The target is a virion structural protein from Caudoviricetes, the tailed bacteriophages, and the sequence used here may be just one domain of it. The site is a set of strands and loops beside the end of a helix, and the binder is a 67-residue minibinder.

Target sequence: MAERYQPDLTLDSNALVLALINHDNNLTLTDKEIVIRNIDVNTSADIIPKNTQAVVAKARKPNGKTVTVYYDRLSAGNVLDNYQPLLVSLDGSETDIQQIASVINGYCGTNLAGTDIQSATVTVDEMNLVSISEGSPAWLGTFIATLFTPTQSALSTDDDCVLMIGDDGVLTIEGDDDGSAS

Starting binder: EYVIYVKINDDDDDDEDDAFAEFLRVSAEVAEEDGSPVYFYFYDEDDNLLYTFASDYGYFKYEEKKQ

Computed backbone of the complex, before any changes:
């Protein structure tokens, strides 16, 4: 049974990539020892079984010789699966799904940037399949988030359970309230 | 057990930079836990295997048939 590596998900993107490189390559390098750039899909995937490549140089000679190292980006679907269902309260000003990153981070203890999320139109009051952008250095894949706007005090459900989101974004779960639109 | 792949992105003109792959190898040996072996595969930019290293056995230079 393979154990999944889970770094400190609160790290910013550069530190997160460093942690992934360190883990997958059995290294303990710091940002004082190397600089990392040119992160891309592994172009040698037929011989190197990692999904991502990065160009690494010594921090003291950032324009000197480099090597390419390989690592696996984090699967957003897998990492966030333990926190499903992800219920994201929107304030109604959102025009791009990238804007949900901060709410996801608060609930899941992650540090997704908006640019980690592929730009897409916000679809409220239903499940959205959220894609990680191809340019994300540490993440890949998709995850599901249900997006809604607080319309007073309650949301309709597809069952007999009503999810309640207060004005402060705190999620509460109530049994059958009255099911009526507030 | 760790299997580590590194591509060397240069033409061998800089003596100091020739040691960068060795820097990674030494760093991995220091980070080795519980005596788990660490295996390196070093490639050139054309995906030719240059040499391998195993923490239990040392280096051997992979001499690909140059045909």
């Amino acid at each position: 049974m393979a154990e999944r590596y889970q770094p400190d998900l609160t790290l910013d993107s550069n530190a997160l990539v460093l942690a992934l490189i360190n883990h997958d390559n059995n290294l303990t390098l710091t940002d004082k020892e190397i600089v990392i750039r040119n992160i891309d899909v592994n172009t040698s995937a037929d011989i190197i079984p990692k999904n991502t490549q990065a160009v690494v140089a010594k921090a003291r000679k950032p324009n000197g010789k480099t090597v390419t190292v390989y690592y696996d980006r984090l699967s957003a679907g897998n990492v966030l699966d333990n926190y499903q269902p992800l219920l994201v309260s929107l304030d109604g000003s959102e025009t791009d799904i990238q804007q949900i990153a901060s709410v996801i981070n608060g609930y899941c203890g992650t540090n997704l940037a908006g640019t980690d999320i592929q730009s897409a139109t916000v679809t409220v009051d239903e499940m959205n399949l959220v894609s990680i952008s191809e340019g994300s250095p540490a993440w890949l894949g998709t995850f599901i988030a249900t997006l809604f706007t607080p319309t007073q005090s309650a949301l309709s459900t597809d069952d007999d359970c009503v999810l309640m989101i207060g004005d402060d974004g705190v999620l509460t779960i109530e049994g059958d309230d009255d099911g009526s639109a507030s | 057990e760790y299997v580590i792949y590194v591509k060397i992105n240069d033409d061998d003109d800089d003596d100091e930079d020739d040691a960068f792959a060795e820097f990674l190898r030494v760093s991995a040996e220091v980070a080795e836990e519980d005596g788990s072996p660490v295996y390196f595969y070093f490639y050139d930019e054309d995906d030719n295997l240059l040499y391998t290293f195993a923490s239990d056995y040392g280096y051997f230079k992979y001499e690909e048939k140059k045909q």

All structures and effects described here come from a structure prediction model, so real binding may differ.

At the outset, the binder's first strand pairs with the target's strand around T66 to T68, its helix lies over the target's L29, K61, K65 and V67, and its second strand reaches the target's I47 and I48. Each mutant is made from the best design so far, the incumbent, and compared with it. Edited positions always belong to the binder.

What happens with E to D at position 32, in a loop? Result: predicted affinity is essentially unchanged. E32 has no steady partner, and the shorter D32, with the same charge, only grazes the target's N26. The binder's D11 and E16 gain contact with the target's K65, to no clear benefit. The starting design remains the incumbent.

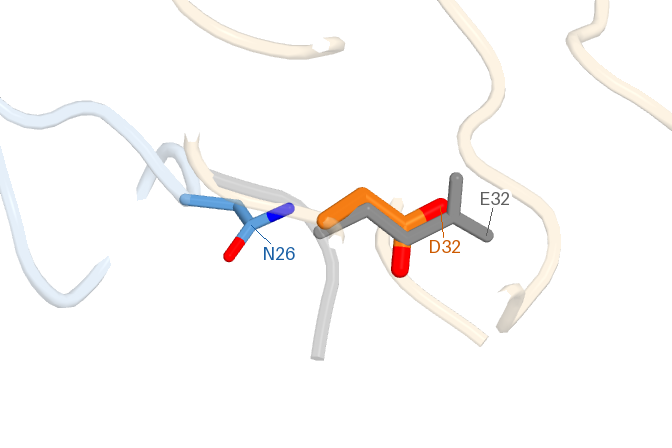
E to D at position 32 beside the target's N26, with the old side chain gray, the new one orange and target residues blue. Throughout, dashed lines are the polar contacts of just the one model drawn; only those that persist from model to model count as bonds in the text.

What about Y to K at position 2 with I to G at position 8, both in the first strand? Result: the calculation strongly disfavors the pair, and it is dropped. Y2 rests on the target's N26, and I8 brushes the target's T66 and V67, but the mutant cannot be placed with confidence. Flexible glycine may loosen the pairing strand, although this mutant cannot separate the edits.

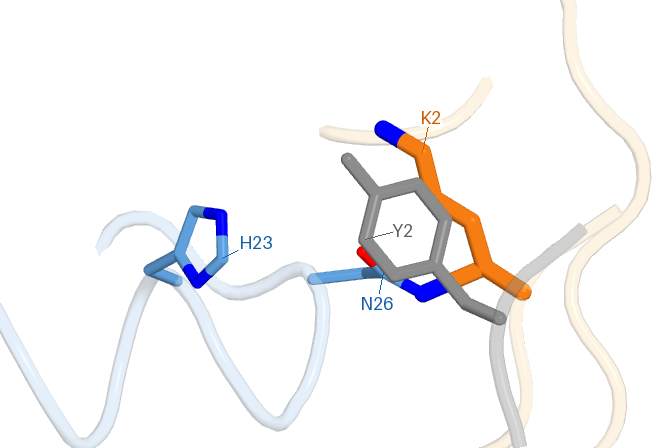
Y to K at position 2, with the target's H23 and N26.

How do D to K at position 17 and F to G at position 20 fare in the helix? Result: the modelled interaction gets much weaker, with no reliable pose, so the incumbent stands. D17 lies against the target's K65, and F20 against its V67. Lysine would put like charges together, while glycine removes a hydrophobic ring and tends to destabilize helices. Either could be responsible.

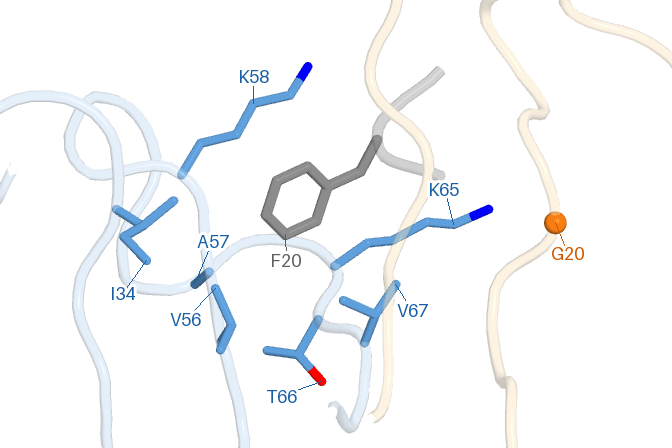
F to G at position 20, laid onto the earlier pose, with the target's I34, V56, A57, K58, K65, T66 and V67.

Staying in the helix, what does F to W at position 23 do? Result: predicted affinity increases. F23 packs against the target's L29, and W23 keeps that contact while reaching the target's E33, I34 and K58. The broader ring probably covers more nonpolar surface, including the hydrocarbon stems of the charged residues. This mutant becomes the incumbent.

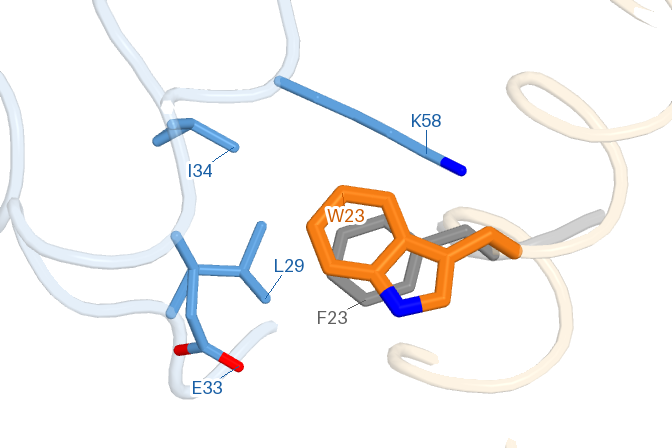
F to W at position 23, with the target's L29, E33, I34 and K58.

Suppose we combine E to V at position 16, in the helix, with Y to E at position 43, in the second strand? Result: predicted affinity decreases sharply, and neither edit is kept. E16 forms a salt bridge with the target's K61 and touches its K65, while Y43 lies on the target's I47 and I48. The mutant's placement is uncertain, plausibly because valine cannot pair with a charge and glutamate suits isoleucines poorly.

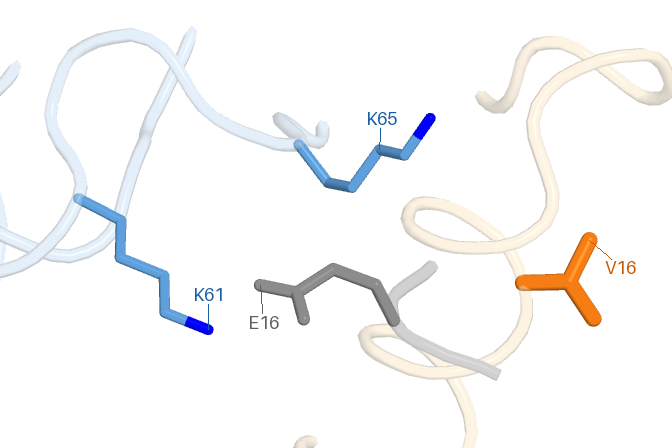
E to V at position 16, laid onto the earlier pose, with the target's K61 and K65.

What follows from F to Q at position 20 plus E to V at position 32? Result: this mutant is heavily disfavored by the calculation and set aside. In the incumbent, F20 nestles among the target's V56, A57, K58, K65, T66 and V67, whereas E32 just skims the target's N26. No dependable pose remains. Making so enclosed a side chain polar is the likelier cause, though the edits are not tested apart.

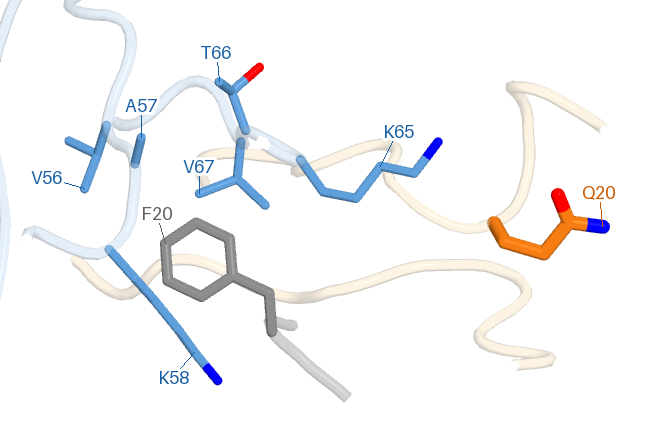
F to Q at position 20, laid onto the earlier pose, with the target's V56, A57, K58, K65, T66 and V67.

And V to Q at position 6, in the first strand, with F to A at position 20? Result: the modelled interaction gets far weaker, leaving the incumbent in place. V6 and F20 both press on the target's V67. Making one polar and the other small would strip away that hydrophobic cover, which may be why no convincing complex emerges.

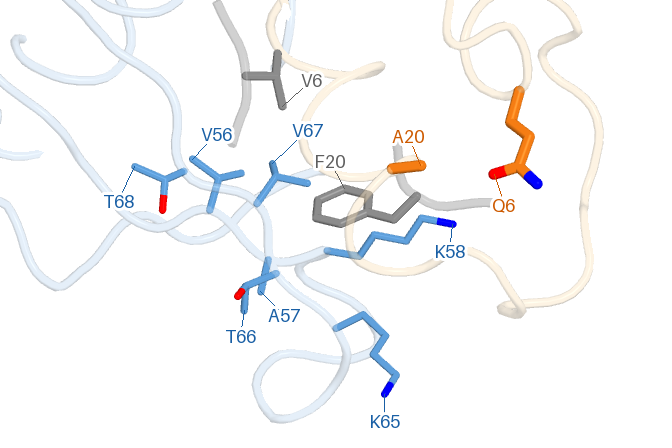
F to A at position 20 and V to Q at position 6, laid onto the earlier pose, with the target's V56, A57, K58 and K65 to T68.

What does N to T at position 9 do, just past the first strand? Result: predicted affinity decreases steeply, and N9 stays. Asparagine pairs backbone to backbone with the target's T66, hydrogen bonds to its T66 and T68, and packs on its T66 and V67. With threonine the pose becomes unreliable, suggesting that a hydroxyl on a short, branched side chain cannot replace the amide.

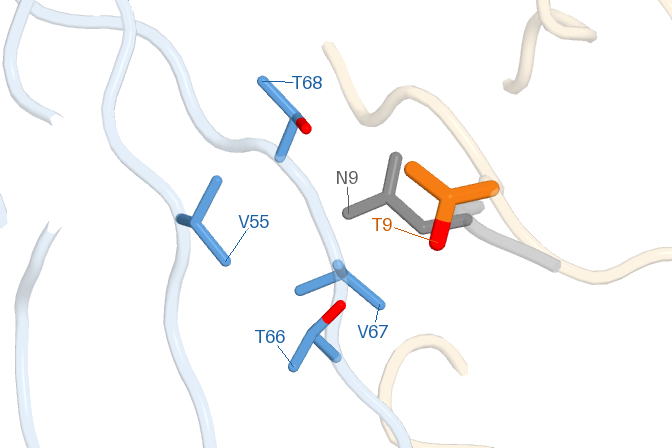
N to T at position 9, with the target's V55, T66, V67 and T68.

How does the helix take E to Q at position 16 and S to G at position 27? Result: the calculation disfavors them by a wide margin, so both are discarded. Glutamine lacks the charge that E16 offers the target's K61. S27 only brushes the target's N26, L27 and L29, but glycine could weaken the helix itself. The mutant has no trustworthy pose to help distinguish these explanations.

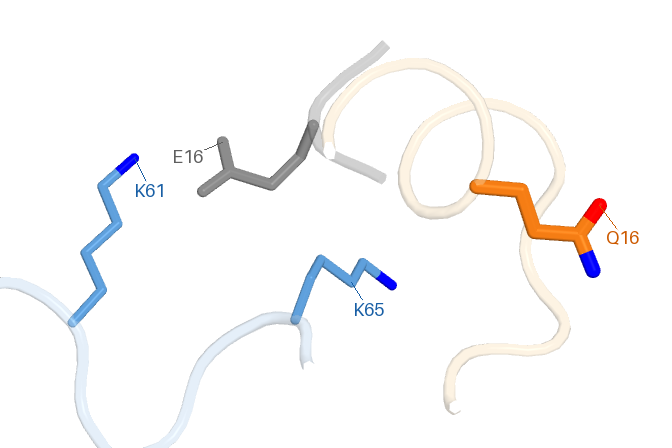
E to Q at position 16, laid onto the earlier pose, with the target's K61 and K65.

What of Y to L at position 5, in the first strand, with F to Y at position 20? Result: the modelled interaction gets much weaker, and the incumbent holds. Y5 lies across the target's I48, P49 and Y70, which leucine might cover less well. Tyrosine at 20 would add a hydroxyl in the close quarters around the target's V56 and V67. Either could explain why the mutant finds no settled position.

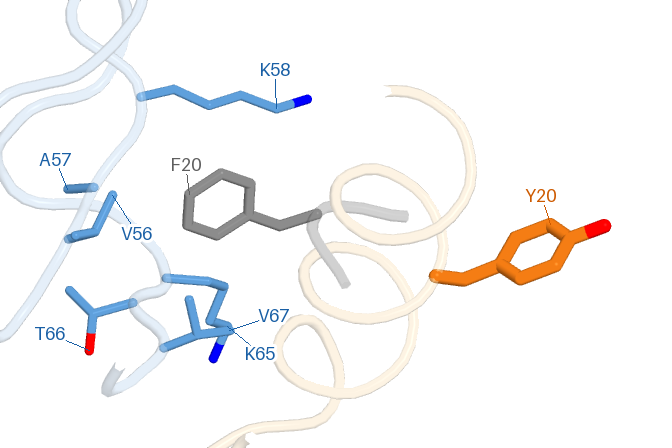
F to Y at position 20, laid onto the earlier pose, with the target's V56, A57, K58, K65, T66 and V67.

What if the only edit is Y to R at position 43? Result: there is a large decrease in predicted affinity, so Y43 is retained. Its ring packs on the target's I47 and I48, and with arginine the model loses confidence in the complex. This hydrophobic patch seems to prefer an aromatic face to a flexible, charged chain.

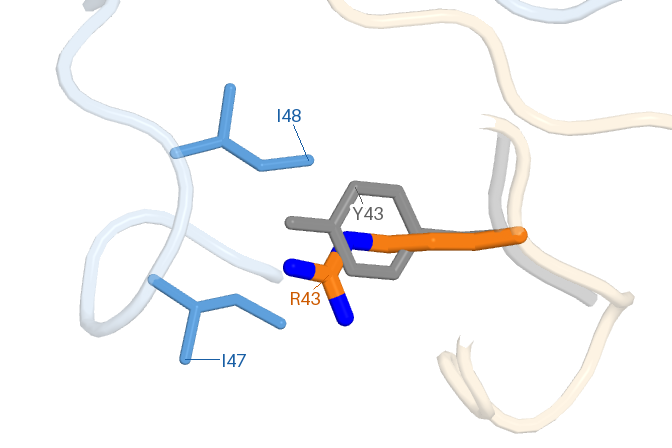
Y to R at position 43, with the target's I47 and I48.

Where do E to I at position 16 and D to V at position 47, in a loop, take us? Result: to a strongly disfavored mutant with no secure computed pose, which is dropped. D47 sits close to the like-charged D46, but it also hydrogen bonds to the target's S44 and touches its I47. Valine cannot make that bond, nor can isoleucine keep the salt bridge to the target's K61. Both losses may contribute.

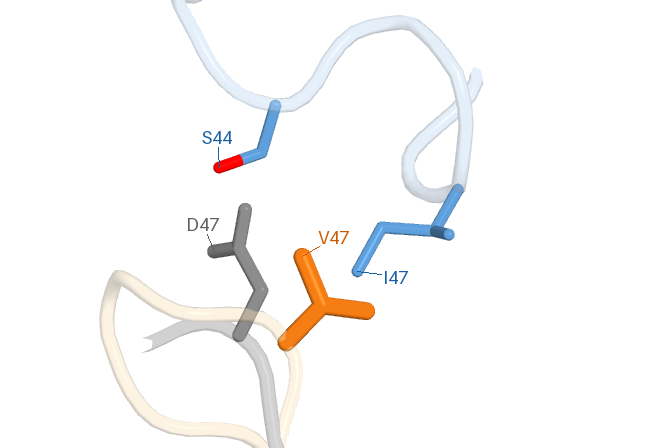
D to V at position 47, laid onto the earlier pose, with the target's S44 and I47.

What happens with N to S at position 9? Result: the modelled interaction gets far weaker, and the edit is rejected. The pose held by N9's bonds to the target's T66 and T68 is no longer dependable. Serine is unbranched, so branching alone cannot explain the threonine result. The amide's reach and bonding pattern are probably what matter.

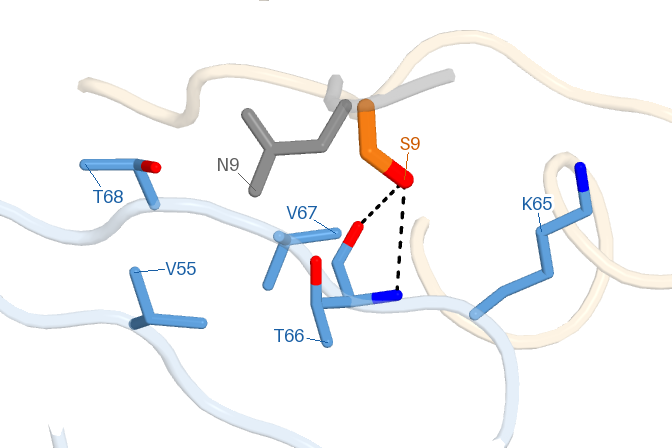
N to S at position 9, with the target's V55 and K65 to T68.

How about N to D at position 9 with Y to L at position 43? Result: predicted affinity decreases greatly, and the incumbent is unchanged. Aspartate has asparagine's shape but no side-chain donor for the target's T66 and T68. Leucine stays hydrophobic but offers no ring to the target's I47 and I48. The mutant has no credible pose, and neither edit can be singled out.

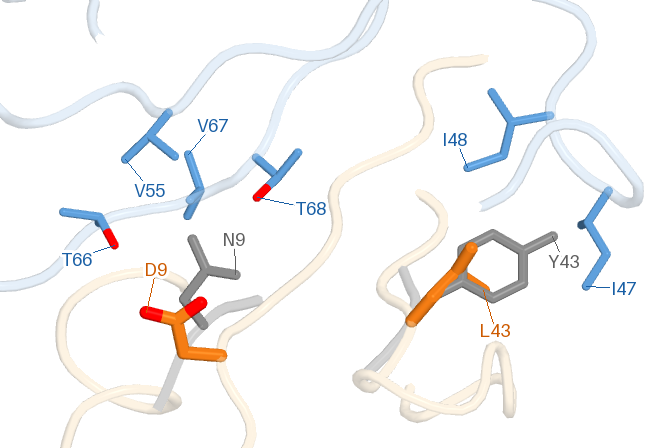
N to D at position 9 and Y to L at position 43, with the target's I47, I48, V55, T66, V67 and T68.

What comes of Y to K at position 2 with V to Q at position 30, in the helix? Result: the calculation favors this mutant, and it becomes the incumbent. Y2 has no steady contact at this stage, whereas K2 hydrogen bonds to the backbone of the target's H23 and packs on its N26. The binder's A28 also meets that N26, while neither V30 nor Q30 has a steady partner. The contacts point to lysine without isolating it, and suggest that its earlier failure owed more to the glycine at 8.

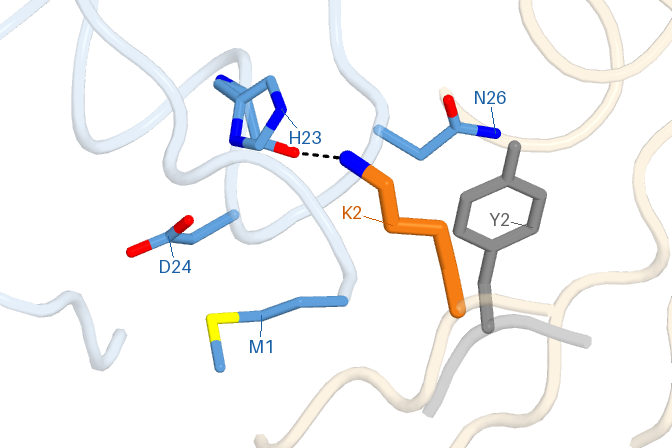
Y to K at position 2, with the target's M1, H23, D24 and N26.

What do we get from I to V at position 4, in the first strand, with S to L at position 27? Result: the modelled interaction gets stronger, and both edits are carried forward. V4 rests on the target's N25 as I4 did, while L27 packs on the target's L29, which serine only grazed. The pose shifts: the binder's D15 and E22 form salt bridges with the target's K65 and K58 respectively, and W23 reaches the target's V56. Meanwhile the binder's K2 and K7 lose their hydrogen bonds to the target's H23 and Y70, and its D10 leaves the target's K65. Leucine meeting leucine is a plausible driver, but the credit belongs to the pair.

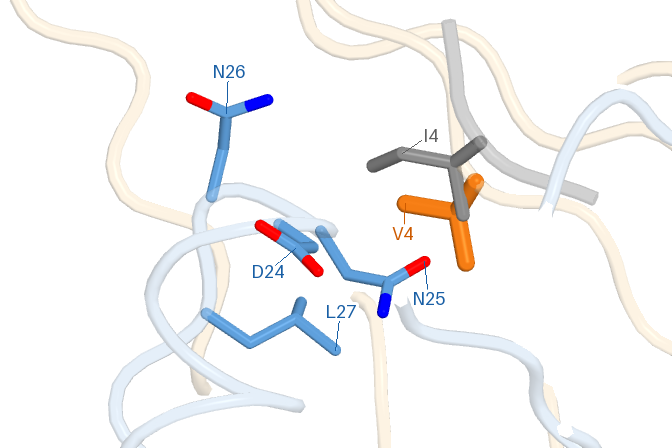
I to V at position 4, with the target's D24, N25, N26 and L27.

This mutant is the best overall, carrying K2, V4, W23, L27 and Q30. Its modelled interface is confident, and its predicted affinity is far above that of the start.

Final binder: EKVVYVKINDDDDDDEDDAFAEWLRVLAEQAEEDGSPVYFYFYDEDDNLLYTFASDYGYFKYEEKKQ

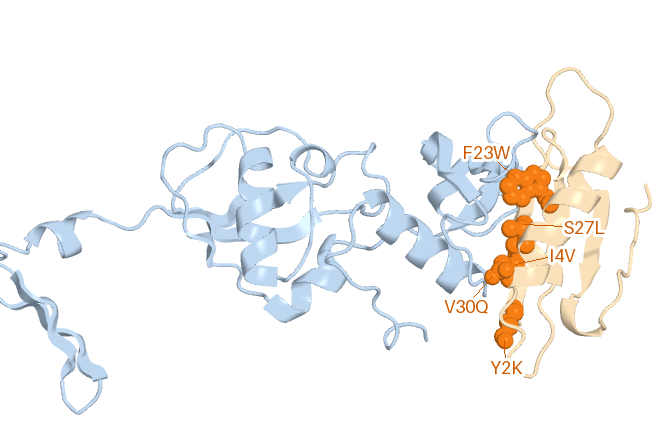
The whole final complex, with the target pale blue, the binder pale orange and side chains that differ from the start as orange spheres.

So what does this target want? The predictions favor a strand that pairs through the binder's K7 and N9 with the target's T68 and T66, with asparagine's amide at 9 and nonpolar V6 over the target's V67. They favor a large aromatic at 23, where tryptophan ends up against the target's I34, V56 to K58, T66 and V67, and aromatic rings at 5 and 43 for the target's loop from I47 to P49. The best design also sets hydrophobic L27 on the target's L29 and acidic D15 and E22 against the target's lysines. Its Q30, E32 and D47 hydrogen bond to the target's T28, N26 and S44 respectively.

The calculation disfavors short hydroxyl side chains at 9 and arginine at 43 most clearly, since these are tested alone. Introducing glycine and replacing F20 or E16 also look risky, though that evidence comes only from paired edits, and neither F20 nor E16 is among the main contacts in the final pose.